Mutational analysis of a minibinder against a Clostridiaceae acetyltransferase domain protein

The target is an acetyltransferase domain protein from Clostridiaceae.

Target sequence: MKTTIGLGDAAGNYSIENTKEFFRKNYSSKANHFSIVDLKEDKLIGFCWLKEINYIDRATELAILIGDSNFRGQGYGVEAMQLIIDYCFNILNLHNVMVVVYSHNEKAIEMYKKVGFKEFGRRRESHFISGKAYDEVYMDILPRDYKEKSVTDIYFLKS

Starting binder sequence: PRLSPNTLVRPGKVAYEGPATLEEMEAWVKEKLKELDDSGDDSPDARILREEAEDALRYVEREMQ

Backbone model:
Amino acid sequence: MKTTIGLGDAAGNYSIENTKEFFRKNYSSKANHFSIVDLKEDKLIGFCWLKEINYIDRATELAILIGDSNFRGQGYGVEAMQLIIDYCFNILNLHNVMVVVYSHNEKAIEMYKKVGFKEFGRRRESHFISGKAYDEVYMDILPRDYKEKSVTDIYFLKS
Amino acid sequence: PRLSPNTLVRPGKVAYEGPATLEEMEAWVKEKLKELDDSGDDSPDARILREEAEDALRYVEREMQ
Repeated sequence: MKTTIGLGDAAGNYSIENTKEFFRKNYSSKANHFSIVDLKEDKLIGFCWLKEINYIDRATELAILIGDSNFRGQGYGVEAMQLIIDYCFNILNLHNVMVVVYSHNEKAIEMYKKVGFKEFGRRRESHFISGKAYDEVYMDILPRDYKEKSVTDIYFLKS
Repeated sequence: PRLSPNTLVRPGKVAYEGPATLEEMEAWVKEKLKELDDSGDDSPDARILREEAEDALRYVEREMQ
């Protein structure tokens, strides 16, 4: 079966194994890293990457770094997250996206909440900095928590 | 703008370009960590940025094995 491409024929014409093979071939771990670019200055400001993608259960972990200090705290994180979450749900056909964030990183937790993430658990005192213990905070988001839809506007603006 | 094929963008301030290589991520993250070191900025925000950058570097190094 060689016609699993496009996902538009996902109405059940293809086996689960063919679907897994399609995603492995087209969305390998090497293709799961993205640069984040500021459009005004045409400047690389960070990266985003998908970890441990499970195309069968439609789940992944997501990580983001806005590494340019001049671009932190100004809404770039929220916008970048909204864009990649839309990609995860509407292009990759994923259903659960999670993040792990340290409990002292209050600004990131607030950013994830603005996007629609919800805390579902903590690994208590699992991260130590200078003798102080912090939690790993686990948050996830489902399509029903995310209300923006603009897949075609997102995907091929410069293809 | 530096946009490539497979760019994710909509009206707004940012776009994604992909795929980025692990080597590109490593080099850029190391540069940002050096900038933090050189700045002497020890604010809470700078400490968190350092942690996030160090986590990114650990991820990249693990994937490059």

All structures and changes in binding described here come from computation, not measurement.

The mutant with V to A at position 14 and I to E at position 48 is predicted to bind far worse than the starting design, which remains the current lead. Binder V14, on the strand, packs against target I36, Y76, E79 and A80, whereas A14 keeps only Y76 and a backbone hydrogen bond to E79. In the second helix, E48 loses the contact of I48 with target H104. Both mutations remove nonpolar packing, so either could be responsible.

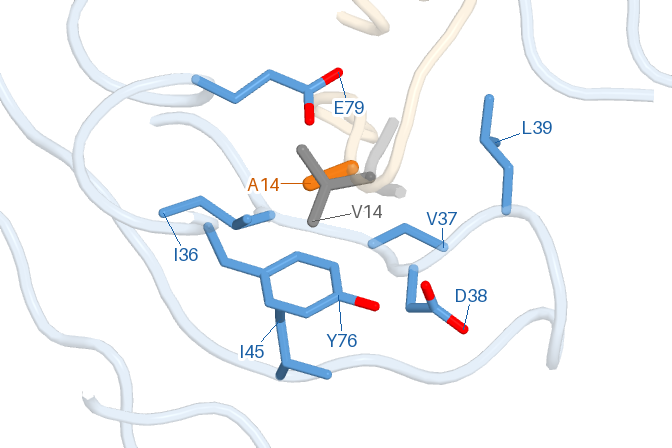
V to A at position 14, with the old side chain in gray, the new in orange, and target residues including I36, Y76 and E79 in blue. Each close-up shows one of several predicted models, with close polar atoms joined by dashes; the text goes by what most predictions agree on, which may be fewer bonds.

Carrying V to A at position 9 and W to F at position 28, the binder is predicted to be stronger than the current lead. In the first helix, F28 covers the same target residues as W28 (L44, I45, G46, F47 and G67), so a smaller ring appears sufficient. Loop residue 9 trades target L157 for Y14, and binder N6, L8 and Y16 gain contacts with target K25 or F22. The gain cannot be assigned to one mutation, and both are carried forward.

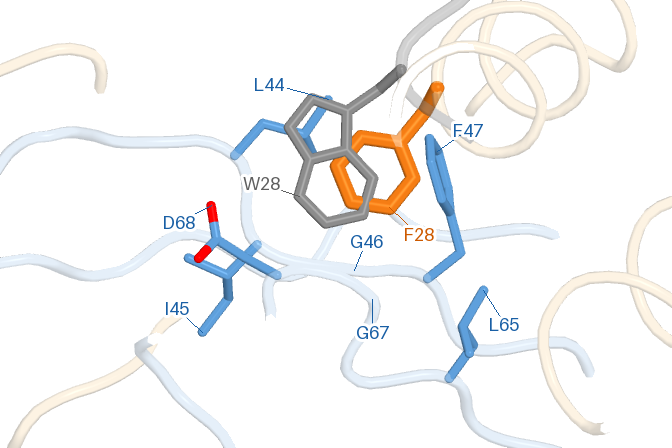
W to F at position 28, with target L44, I45, G46, F47 and G67.

For N to H at position 6 with V to T at position 14, predicted binding is much lower. The binder shifts, and H6 loses the loop's contact with target K25. T14 adds a hydrogen bond to target E79 but no longer packs against I36 or A80. Threonine resembles valine in shape, so its hydroxyl may be what suits this largely nonpolar site poorly.

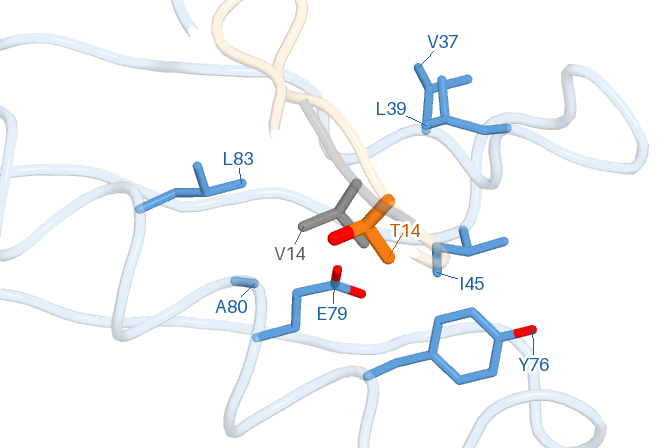
V to T at position 14, with target Y76, E79 and A80.

The mutant with V to R at position 14 and A to Y at position 53 is predicted to bind far worse. Long, charged R14 gives up the valine's contacts and only grazes target L39, and the binder moves. In the second helix, Y53 gains packing against target L65 and G67 and a hydrogen bond to the G67 backbone, which apparently do not compensate.

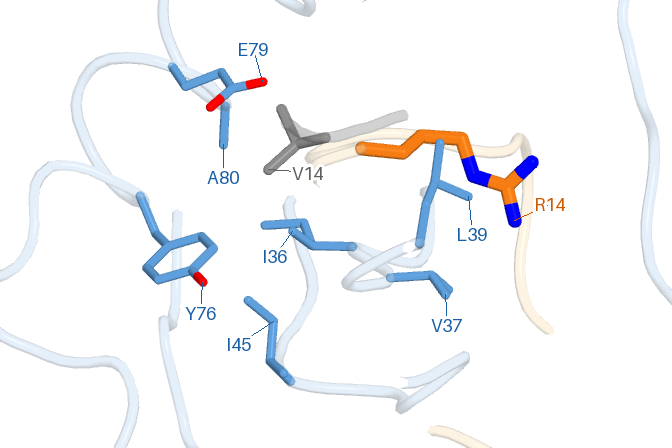
V to R at position 14, with target I36, L39, Y76 and E79.

Carrying A to Y at position 9 and M to Q at position 25, the binder is expected to be weaker than the current lead. Y9 contacts target L157 instead of Y14, and the binder's contacts with target F22 and K25 disappear. In the first helix, M25 lies against target H33, F47 and W49. Q25 hydrogen bonds to H33 and W49 but stops packing on W49, and its amide may suit this aromatic patch less well than methionine.

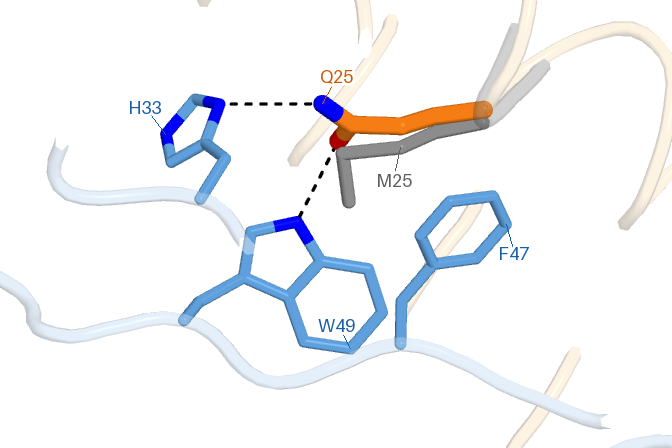
M to Q at position 25, with target H33, F47 and W49.

For G to P at position 18 with L to F at position 49, computed binding is much lower. P18 gains a contact with target Y27, but a rigid residue just after the strand may distort the loop. In the second helix, F49 keeps target G67 and exchanges S69 and R72 for L65, suggesting that the ring cannot sit where leucine does.

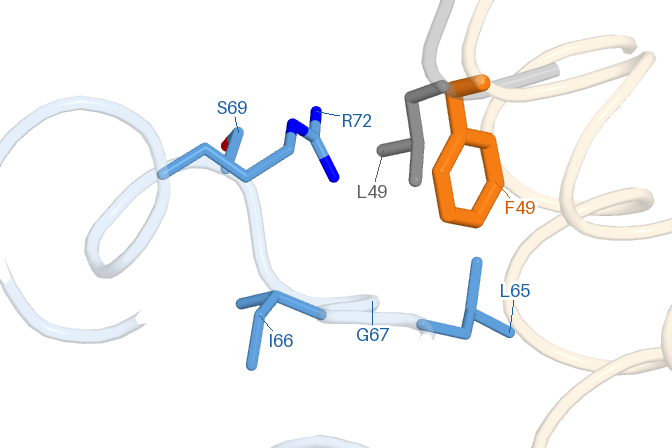
L to F at position 49, with target L65, G67, S69 and R72.

The mutant with E to D at position 17 and D to Q at position 55 is predicted to bind worse. D17 preserves the strand's backbone pairing with target S35, but the shorter side chain no longer reaches V37. In the second helix, Q55 still touches target Y102 but lacks the hydrogen bond made by D55, perhaps because an amide is a weaker acceptor than a carboxylate.

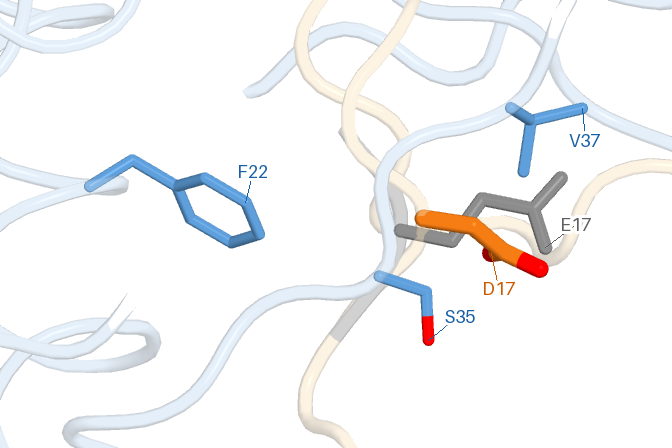
E to D at position 17, with target S35 and V37.

Carrying G to W at position 18 and F to N at position 28, the binder is predicted to be far weaker than the current lead. W18 packs against target F23, Y27, A31, F34 and Y87, and the binder shifts. Small, polar N28 retains only F47 of the target surface that the ring covers. That loss may outweigh the new packing, or the loop may need the small size and flexibility of glycine.

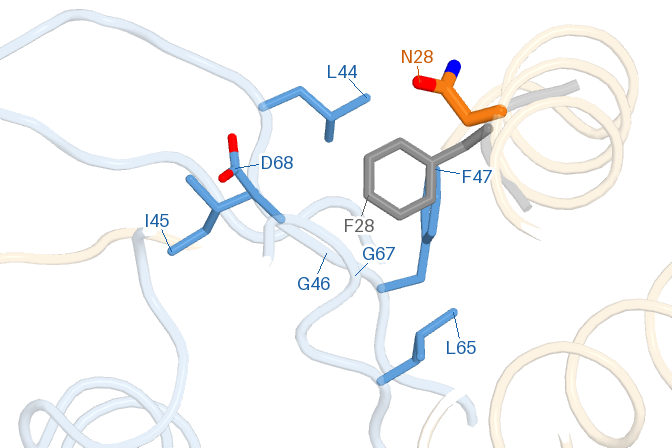
F to N at position 28, with target L44, I45, G46, F47 and G67.

For P to V at position 11 with K to M at position 13, predicted binding is lower. Binder K13, just before the strand, hydrogen bonds to the backbones of target L39 and Q74 and lies against Y76 and E79. M13 has no stable contact, V11 loses the proline's contact with target Y14, and the binder moves. Loss of the lysine's anchoring or of the proline's rigidity could explain this.

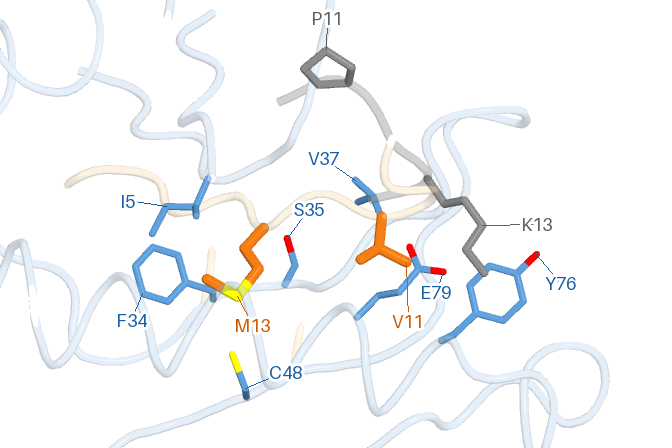
K to M at position 13 and P to V at position 11, with the old binder overlaid on the new pose and target V37, Y76 and E79 drawn.

The mutant with R to F at position 2 and Y to L at position 16 is predicted to bind better and becomes the current lead, with both mutations retained. Neither residue at position 2 has a stable target contact. On the strand, L16 keeps the tyrosine's packing against target F34, I36, C48, A80, L83 and I84, while giving up F22 and a hydrogen bond to the A80 backbone. The binder shifts, bringing its L8 onto target F34 and its R10 onto Q82. This nonpolar pocket plausibly prefers a compact aliphatic side chain, although the mutation is not tested alone.

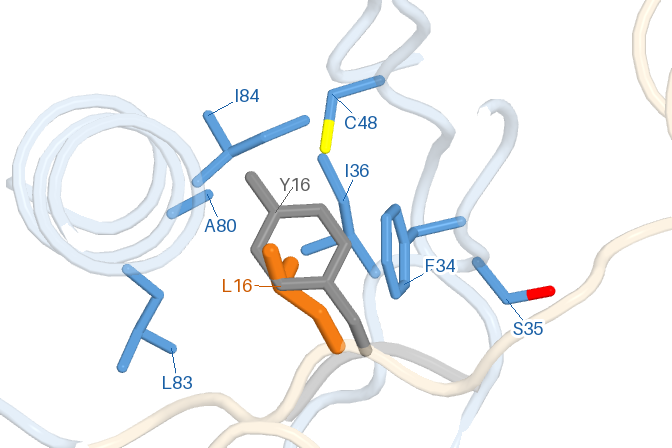
Y to L at position 16, with target F34, I36, C48, A80, L83 and I84.

Carrying P to V at position 5 and M to P at position 25, the binder is expected to be weaker than the current lead. V5 adds target F23 to the loop's contact with Y27. P25 keeps target F47 but loses H33 and W49, and binder A20 loses its backbone hydrogen bond with H33. Proline is short and lacks an amide hydrogen, so it may both uncover the aromatic patch and disturb the helix.

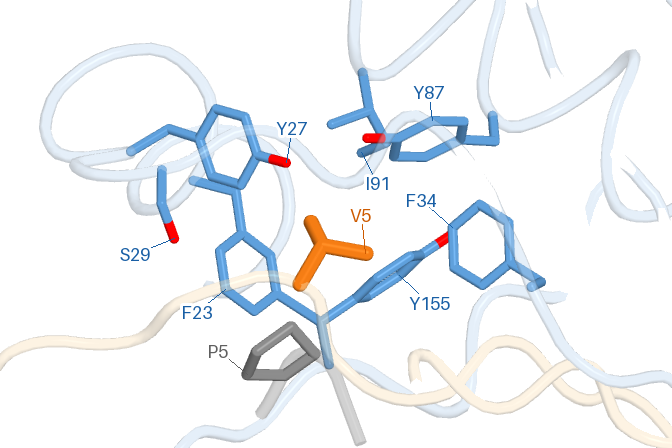
P to V at position 5, with target F23 and Y27.

For F to R at position 2 with V to I at position 14, predicted binding is about steady, and the current lead is kept. R2 only brushes target S159. I14 preserves the valine's contacts and adds target V37 and L83, while binder K13 loses its packing against E79. The site seems to accept either branched nonpolar residue.

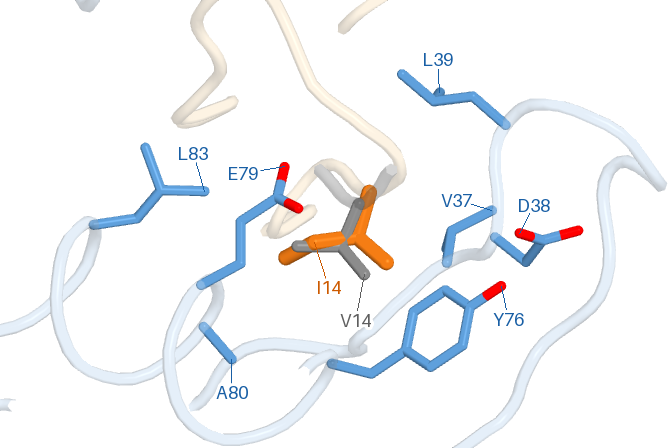
V to I at position 14, with target V37, Y76, E79, A80 and L83.

The mutant with A to I at position 9 and A to S at position 56 is predicted to bind about as well as the current lead, and is not adopted. I9 reaches target L39, which A9 does not, without evident benefit. In the second helix, S56 is small enough to sit against target W49 as alanine does.

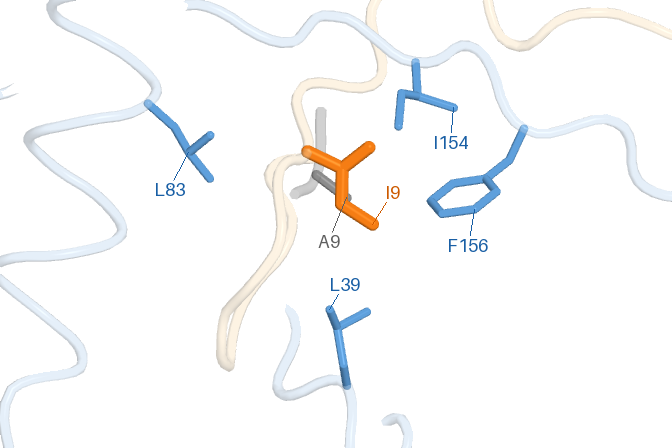
A to I at position 9, with target L39, L83 and I154.

Carrying F to R at position 2 and P to K at position 5, the binder is computed to be little different from the current lead, which stays. R2 and K5 only skim target D42 and Y155, respectively. The proline's packing against target Y27 is lost, but binder N6 gains a hydrogen bond to that residue, suggesting an adaptable loop. Arginine's return at position 2 again has no apparent cost, which points toward L16 as the source of the earlier gain.

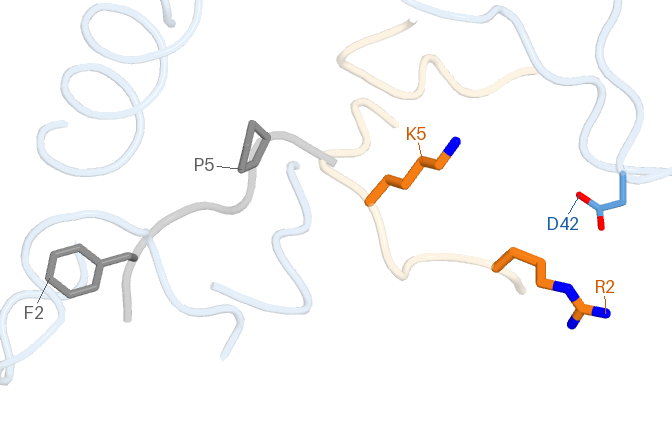
P to K at position 5 and F to R at position 2, with the old binder overlaid on the new pose and target D42 drawn.

For E to W at position 17 with E to L at position 52, predicted binding is lower. W17 maintains the backbone pairing with target S35 and the packing against V37. In the second helix, L52 cannot form the glutamate's salt bridge to target R72 or its hydrogen bond to N105, making it the likelier cause.

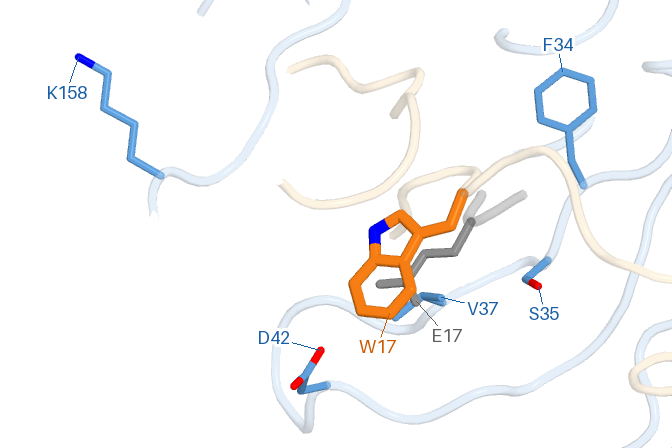
E to W at position 17, with target S35 and V37.

The mutant with L to V at position 49 and D to E at position 55 is predicted to bind worse. E55 keeps the hydrogen bond to target Y102. The shorter V49 still touches target R72 but not G67, and binder E51 loses its contact with target I129. Together with the phenylalanine mutant, this suggests that leucine's length and shape fit position 49 best of those tried.

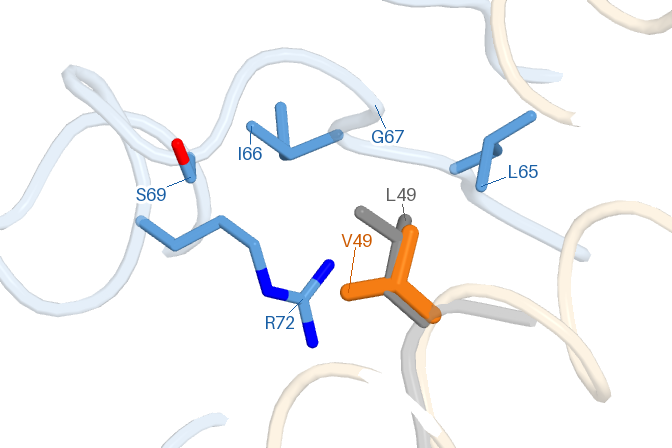
L to V at position 49, with target G67 and R72.

Carrying P to S at position 19 and A to F at position 20, the binder is expected to be weaker than the current lead. Loop residue 19 has little target contact in either form. F20 adds packing against target S35 but loses the alanine's backbone hydrogen bond with H33, and binder M25 also leaves H33. The bulky ring may hold the loop away from the target.

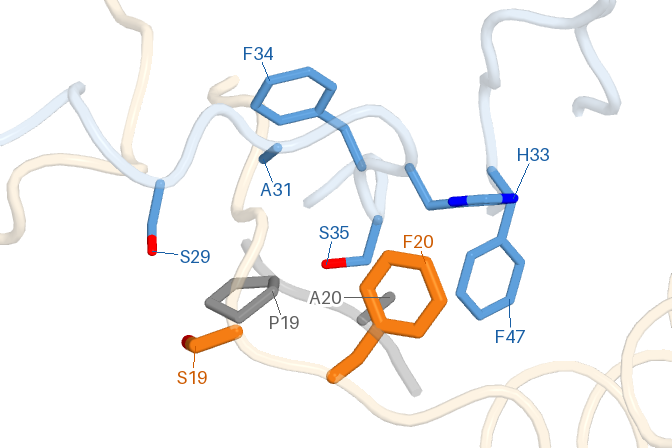
A to F at position 20 and P to S at position 19, with target H33, F34, S35 and F47.

For S to G at position 4 with R to E at position 47, predicted binding is essentially steady, and neither mutation is kept. Loop residue 4 only grazes the target before and after. Helix residue 47 has no stable target contact with either charge, which probably explains why the reversal is tolerated.

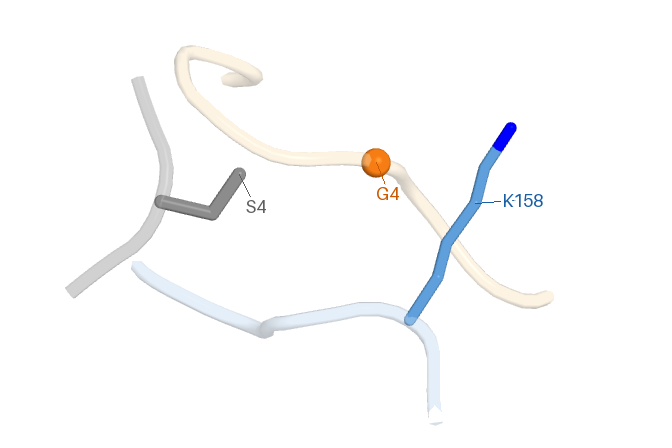
S to G at position 4, with the old binder overlaid on the new pose and target K158 drawn.

The best design overall carries R to F at position 2, V to A at position 9, Y to L at position 16 and W to F at position 28. It is predicted to bind far better than the starting design, and its interface is modelled with confidence.

Final binder sequence: PFLSPNTLARPGKVALEGPATLEEMEAFVKEKLKELDDSGDDSPDARILREEAEDALRYVEREMQ

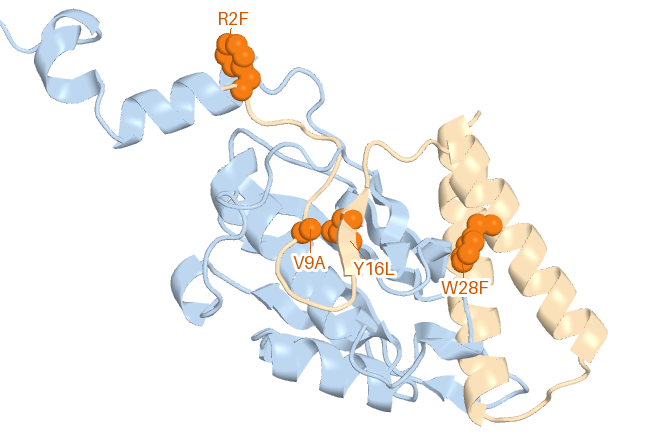
The final complex, with the target in pale blue, the binder in pale orange and side chains that differ from the start as orange spheres.

Because the mutations come in pairs, preferences at single positions remain inferences. The predictions favor a binder whose K13, A15, E17 and A20 pair through the backbone with target L39, V37, S35 and H33. Along this stretch they favor valine or isoleucine at position 14, leucine at 16 in the pocket around target F34, I36 and L83, glycine at 18 and a small residue at 20. In the first helix, they favor methionine at 25 against target H33, F47 and W49, and an aromatic ring at 28 across target L44 to F47. In the second, they favor nonpolar I48 and L49 near target H104 and G67, E52 opposite target R72, and a carboxylate at 55 for target Y102.

Binder positions 2, 4 and 47 appear tolerant. The predictions disfavor a small, polar or charged residue at 14, a small polar residue at 28, proline or bulk in the loop at 18 and 20, proline at 25, and loss of the polar contacts of K13 and E52. New contacts elsewhere do not appear to make up for disturbing these positions.